# Side-chain changes in a nanobody against a bacterial ABM domain-containing protein

Target, a bacterial ABM domain-containing protein: MITVLASITVKDGSMEEFLRIFKENVSAVLAEEGCIEYYPAIDTRTDLPPQIYQENTVTIIEKWQSLAALKAHLATAHMLAYKEATASMLETLSLKILENA

Starting nanobody, numbered sequentially along the chain: QVQLVETGGGLVQPGGSLRLSCTASGFTFSDAAMRWVRQAPGKGLEWLSGISDDGAYTTYADSVKGRFTISRDNAKNTLYLQMNSLQPDDTAVYFCAALELEFSSSGLHARLKEYWGQGTQVTVSS

All structures and binding effects here come from computer predictions, not measurements.

1. In the starting design, the first baseline, binder R35 in CDR1 hydrogen-bonds to the backbone of target L30 and C35, while binder L99 in CDR3 rests on target L30. What does R35→Q + L99→F do? Result: Computed binding goes down sharply, and the nanobody has no reliable placement. The shorter glutamine may miss the backbone, or phenylalanine may crowd target L30; this round cannot separate the two.

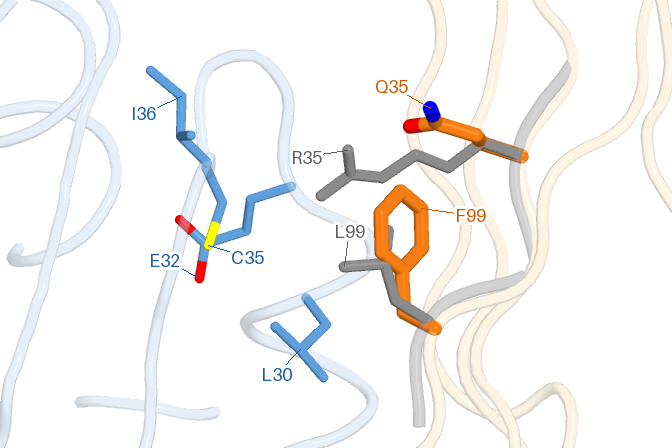
R35→Q + L99→F laid onto the earlier design's pose near target L30, E32, C35 and I36, with old side chains gray, new ones orange and target residues blue. Here and below, any dashes link polar atoms that lie close in one sampled model; the description keeps to bonds found in a majority of the models.

2. Binder S52 in CDR2 lies against target helix residues S27 and A28, and binder L108 in CDR3 meets target I42. How does S52→T + L108→R fare? Result: Predicted affinity decreases greatly, leaving the bound arrangement uncertain. Either a branched side chain beside the helix or a charge beside nonpolar I42 could be responsible.

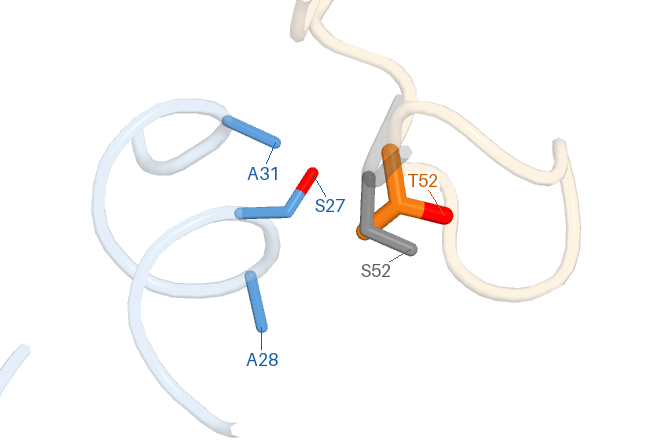
S52→T with target S27, A28 and A31.

3. Binder F103 in CDR3 sits against target K23, on a helix, and P40, on a strand. What follows from F103→W? Result: The modelled interface improves greatly, and this variant becomes the baseline. W103 keeps both partners and also reaches target F22, while binder T59 picks up target E32. The larger ring probably covers more of the nonpolar surface between helix and strand.

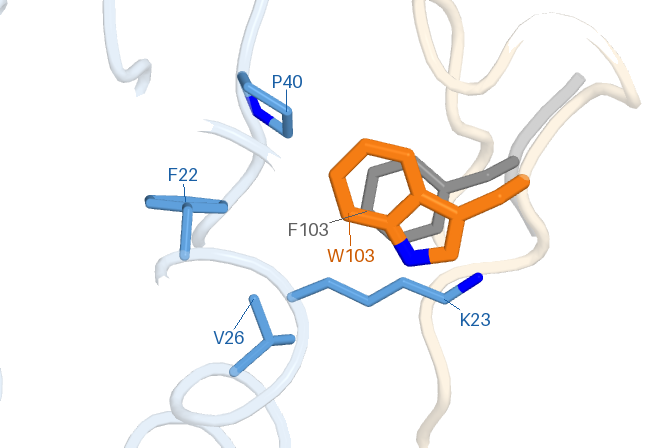
F103→W with target F22, K23, V26 and P40.

4. Binder W103 now spans target F22, K23 and P40. What is the effect of W103→H? Result: The change is predicted to weaken binding severely, and no dependable complex emerges. Histidine is smaller and more polar than either tryptophan or phenylalanine, which suggests that this patch needs a broad hydrophobic face and not just any ring.

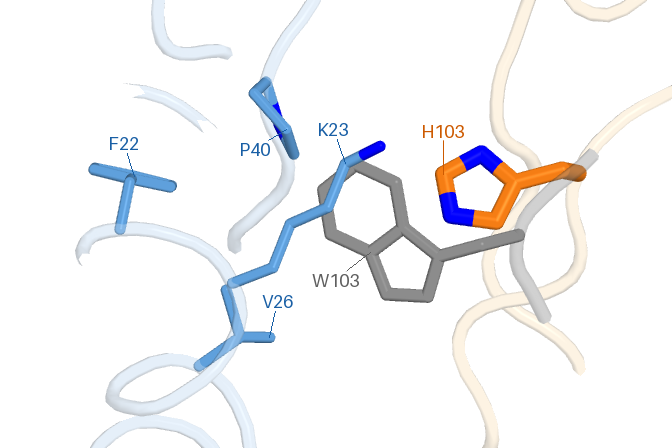
W103→H with target F22, K23, V26 and P40.

5. Binder L112 in CDR3 touches target L30 and E37. What happens with L112→E? Result: Computed binding holds about level, and the baseline keeps leucine. E112 contacts target E37 and Y39 and hydrogen-bonds to the backbone of Y38, but brings its negative charge close to that of E37. The new bond and the repulsion may roughly cancel.

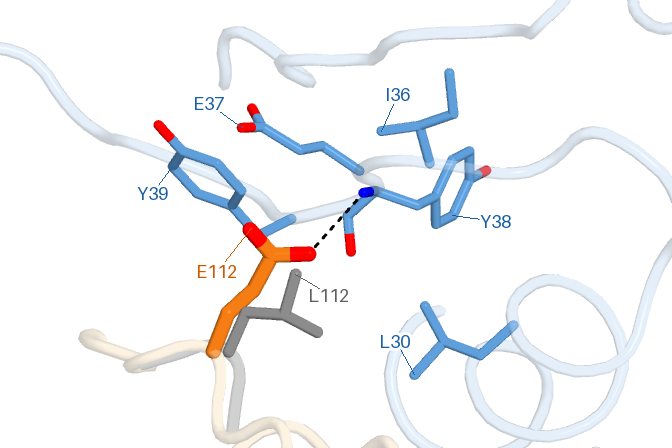
L112→E with target L30, I36, E37, Y38 and Y39.

6. Binder S106 in CDR3 has no consistent contact with the target. Does S106→G matter? Result: The modelled interface deteriorates markedly. Glycine makes no lasting contact either, so the contacts do not explain the loss. One possibility is that its flexible backbone loosens the loop that presents binder W103.

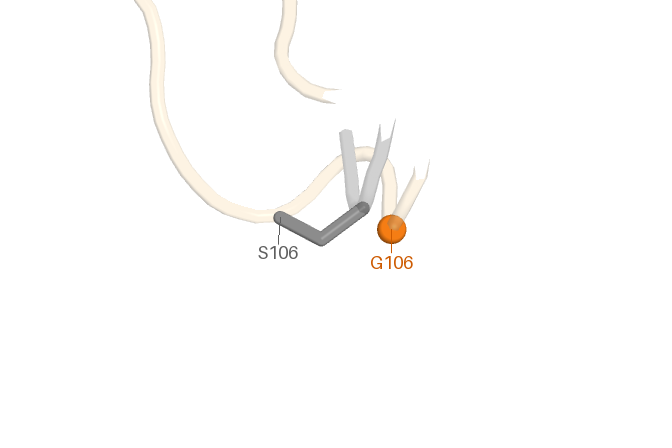
S106→G, with no target residue near enough to be drawn.

7. Binder S52 offers a small polar side chain to target S27 and A28. What does S52→Y do? Result: There is a large decrease in predicted affinity, and the nanobody cannot be placed with confidence. The likely cause is too little room for an aromatic ring between CDR2 and the target helix.

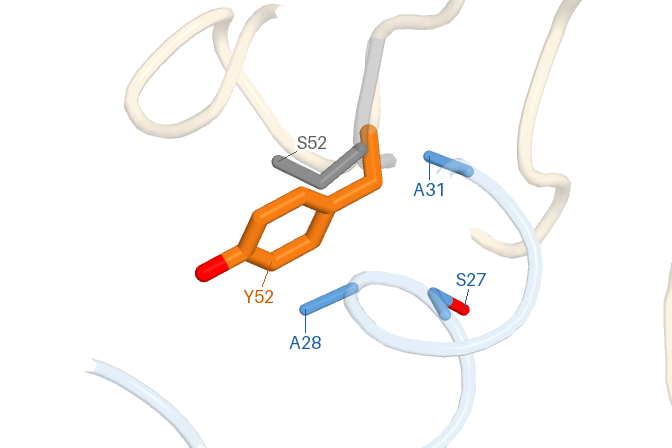
S52→Y with target S27, A28 and A31.

8. Binder W103 covers target F22, K23 and P40, whereas binder S105 has no regular partner on the target. How does W103→F + S105→P compare with the baseline? Result: Computed binding goes down steeply. F103 retains target K23 and P40 but misses F22. Binder L101 gains target P40, while binder A33 and T59 lose target A31 and E32, respectively. Round 3 suggests that removing tryptophan is enough to explain the drop, so the effect of proline is unknown.

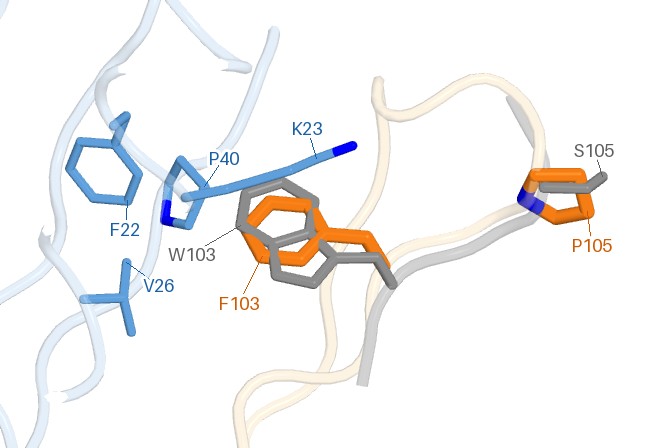
W103→F + S105→P with target F22, K23, V26 and P40.

9. Binder S52 contacts target S27 and A28, and in this baseline binder L108 only grazes target M15, L19 and I42. What comes of S52→Y + L108→I? Result: The pair is predicted to weaken binding greatly, with no trustworthy bound structure. Tyrosine alone does the same in round 7, so it is the likely cause, and isoleucine does not rescue it.

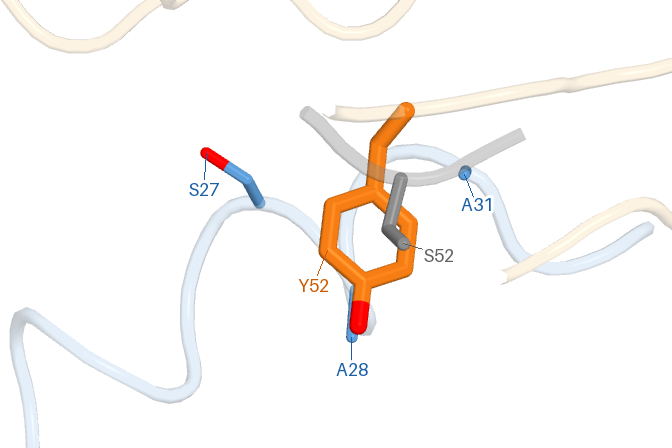
S52→Y with target S27, A28 and A31.

10. Binder G50 in CDR2 makes only glancing contact with target A31. What is the outcome of G50→I? Result: Predicted affinity decreases sharply, and the position of the nanobody becomes unclear. Having no side chain may be what lets glycine fit here, where a branched isoleucine could collide with the target or with neighboring binder residues.

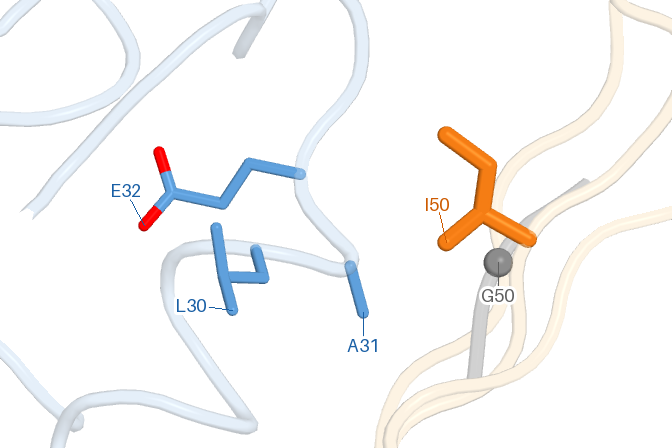
G50→I with target L30, A31 and E32.

11. Binder L101 in CDR3 bridges target V26 on the helix and Y39 on the strand. How does L101→W fare? Result: The modelled interface deteriorates badly, and no convincing binding mode remains. Although tryptophan suits position 103, its fused rings are probably too wide for this neighboring space.

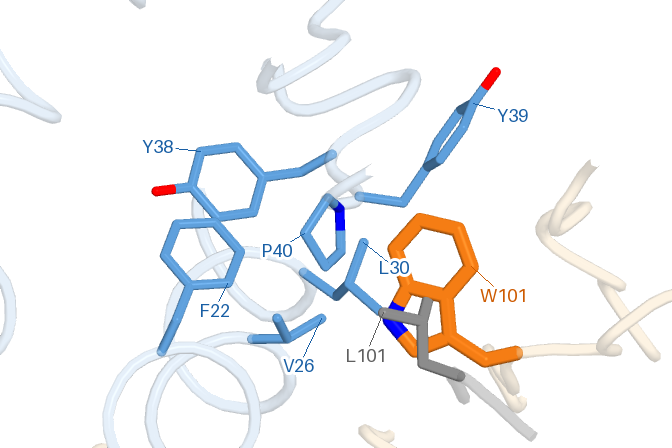
L101→W with target F22, V26, L30, Y38, Y39 and P40.

12. Binder E100 in CDR3 just brushes target L30. What does E100→W do? Result: Computed binding goes up, and the change joins W103 in the baseline. W100 also only brushes target L30, and binder T59 loses target E32, so direct contacts do not account for the gain. Removing a negative charge near an acidic target surface, or steadying CDR3, might contribute.

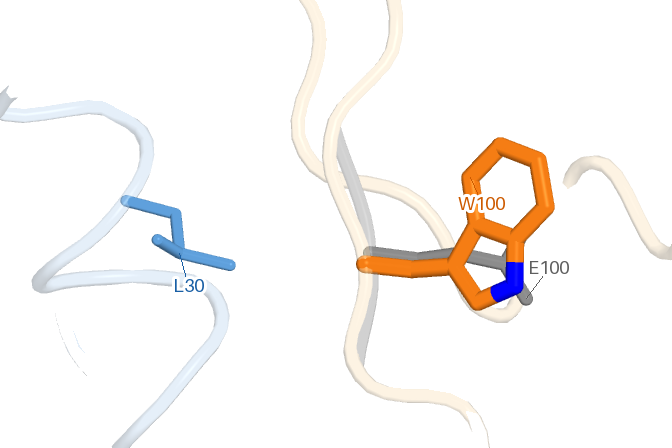
E100→W with target L30.

13. Binder H109 in CDR3 leans on I42 in a target loop. What happens with H109→Y? Result: Predicted affinity is essentially unchanged, so histidine stays. Y109 meets the same I42, and the backbone of binder A33 gains a hydrogen bond to target S27. Either ring seems able to cover this nonpolar side chain.

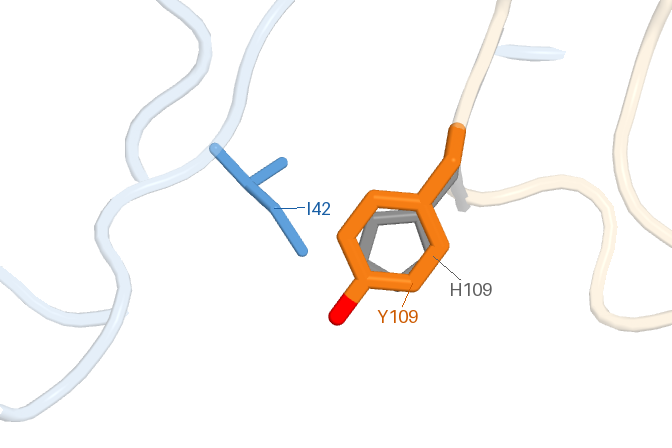
H109→Y with target I42.

14. Binder L99 rests on target L30, while binder E102, also in CDR3, has no persistent target contact. What is the effect of L99→K + E102→D? Result: The pair is predicted to strengthen binding, and both changes enter the baseline. K99 still touches target L30 and adds hydrogen bonds to the backbone of C35 and I36, as binder R35 loses its bonds to target L30 and C35. D102 finds no steady partner. Lysine plausibly helps by combining a nonpolar stem with a tip that bonds to backbone carbonyls, although neither change is tested alone.

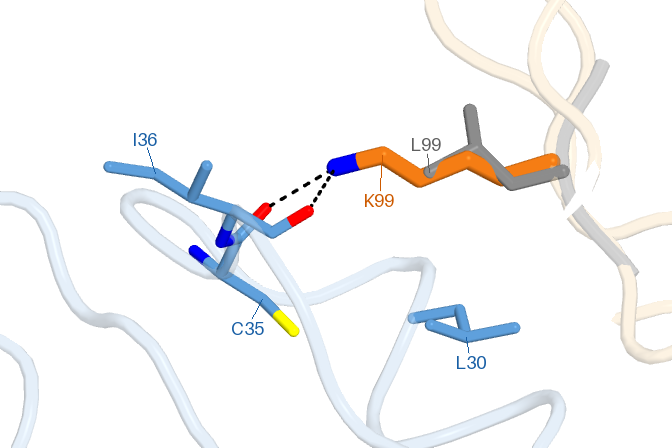
L99→K with target L30, C35 and I36.

15. Binder A32 in CDR1 skims target S27, and binder K99 touches target L30 while bonding to the backbone of C35 and I36. What follows from A32→H + K99→L? Result: Computed binding goes down a long way. L99 keeps target L30 but cannot make the side-chain hydrogen bonds, and H32 has no stable contact. Binder R35 regains its bond to target C35, binder T59 and L108 pick up target E32 and I42, respectively, and binder A33 loses target A31. This fits a useful role for lysine, but histidine may share the blame.

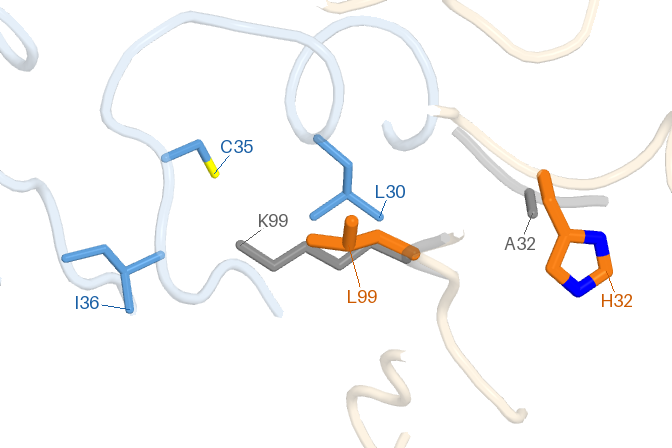
A32→H + K99→L with target L30, C35 and I36.

16. Binder S52 still lies against target S27 and A28. How does S52→N compare? Result: The modelled interface is about as good as before, and serine is retained. N52 touches the same target residues. Set beside the tyrosine variants, this suggests that the site accepts a modestly larger polar group but not a bulky ring.

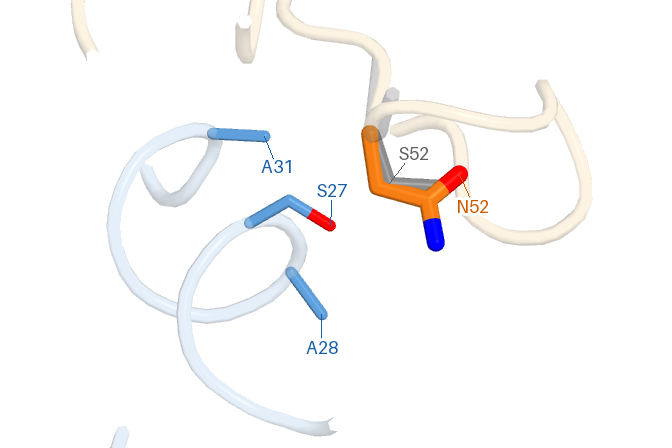
S52→N with target S27, A28 and A31.

17. Binder A33 in CDR1 nestles against target S27, L30 and A31, and binder L101 contacts target V26 and Y39. What does A33→Q + L101→V do? Result: Predicted affinity decreases substantially. Q33 loses target S27, and V101 hardly reaches target V26, Y38 and Y39. Binder K99 loses its bond to target C35, though binder R35 and T59 gain bonds to the backbone of target L30 and A31, respectively. Glutamine may be too long, valine too short, or both.

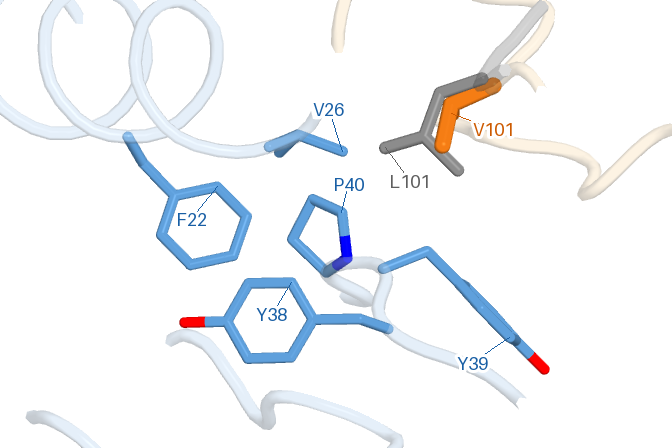
L101→V with target F22, V26, Y38, Y39 and P40.

18. Binder A33, with only a methyl group for a side chain, faces target S27, L30 and A31. What is the outcome of A33→W? Result: The change is predicted to weaken binding drastically, and no well-defined complex forms. The target helix probably runs too close to CDR1 to admit so large a residue.

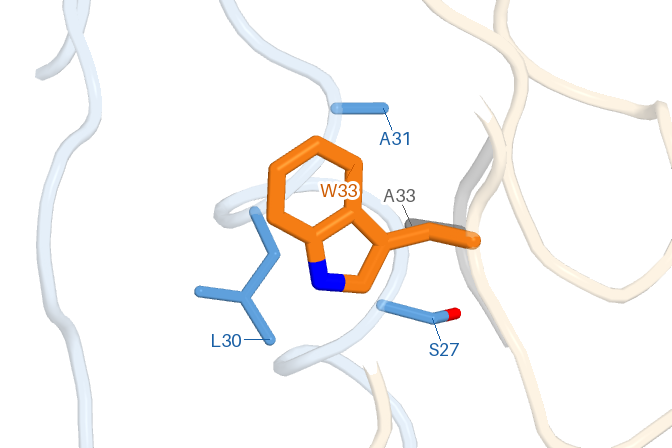
A33→W with target S27, L30 and A31.

19. Binder L101 sits against target V26 and Y39. What happens with L101→Y? Result: Computed binding stays about the same, and the baseline keeps leucine. Y101 retains both partners, adds target L30 and Y38, and hydrogen-bonds to the Y38 backbone. Elsewhere, the backbone of binder A33 bonds to target S27, binder R35 touches target A31, and binder W47 bonds to that residue's backbone. However, binder Y57 loses target A31 and E32, and binder W103 loses target F22. A single ring apparently fits where tryptophan does not, but the gains seem to be offset by the losses.

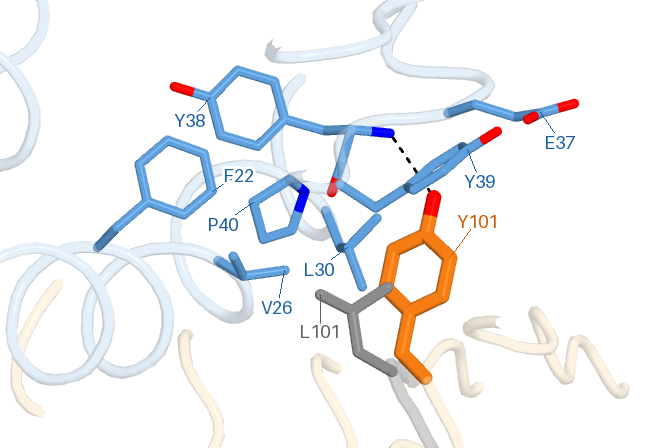
L101→Y with target F22, V26, L30, E37, Y38, Y39 and P40.

The best design of the series is the baseline from round 14, which carries L99→K + E100→W + E102→D + F103→W. Its interface is modelled with confidence, and its predicted binding is far stronger than that of the starting nanobody.

Final nanobody: QVQLVETGGGLVQPGGSLRLSCTASGFTFSDAAMRWVRQAPGKGLEWLSGISDDGAYTTYADSVKGRFTISRDNAKNTLYLQMNSLQPDDTAVYFCAAKWLDWSSSGLHARLKEYWGQGTQVTVSS

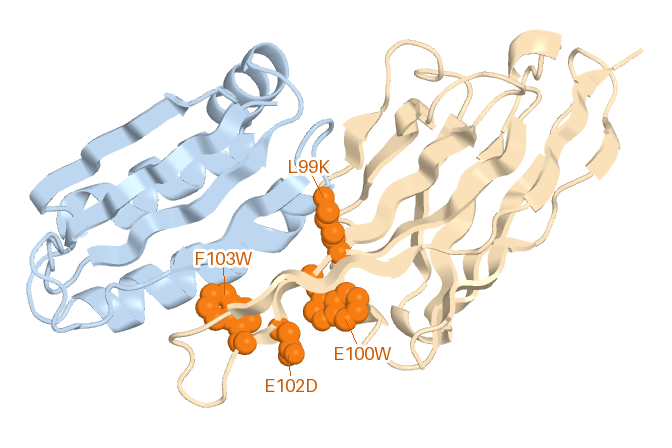
The whole final complex, with the target pale blue, the binder pale orange and the side chains that differ from the start as orange spheres.

What does this target want from a binder? The predictions favor a CDR3 that lays hydrophobic side chains across the target's helix and neighboring strand. The clearest preference is for tryptophan at binder position 103, over target F22, K23 and P40. Position 101 takes leucine or tyrosine against target V26 and Y39. Lysine appears to suit position 99, where it touches target L30 and bonds to the backbone of C35 and I36, though the evidence comes from paired changes. Tryptophan is favored over glutamate at position 100 despite little direct contact. There is more freedom at position 109, with histidine or tyrosine on target I42, and at position 112, with leucine or glutamate beside target E37.

Along the target helix from S27 to A31, the predictions favor small binder residues: alanine at 33, glycine at 50, and serine or asparagine at 52. Binder W47, D53, Y57 and A110 also carry contacts in the final model, but no alternatives to them are tested. The changes to avoid, by these predictions, are bulky side chains at 33, 50 or 52, tryptophan at 101, a smaller ring at 103, and glycine at 106, a position that matters even without steady contact with the target.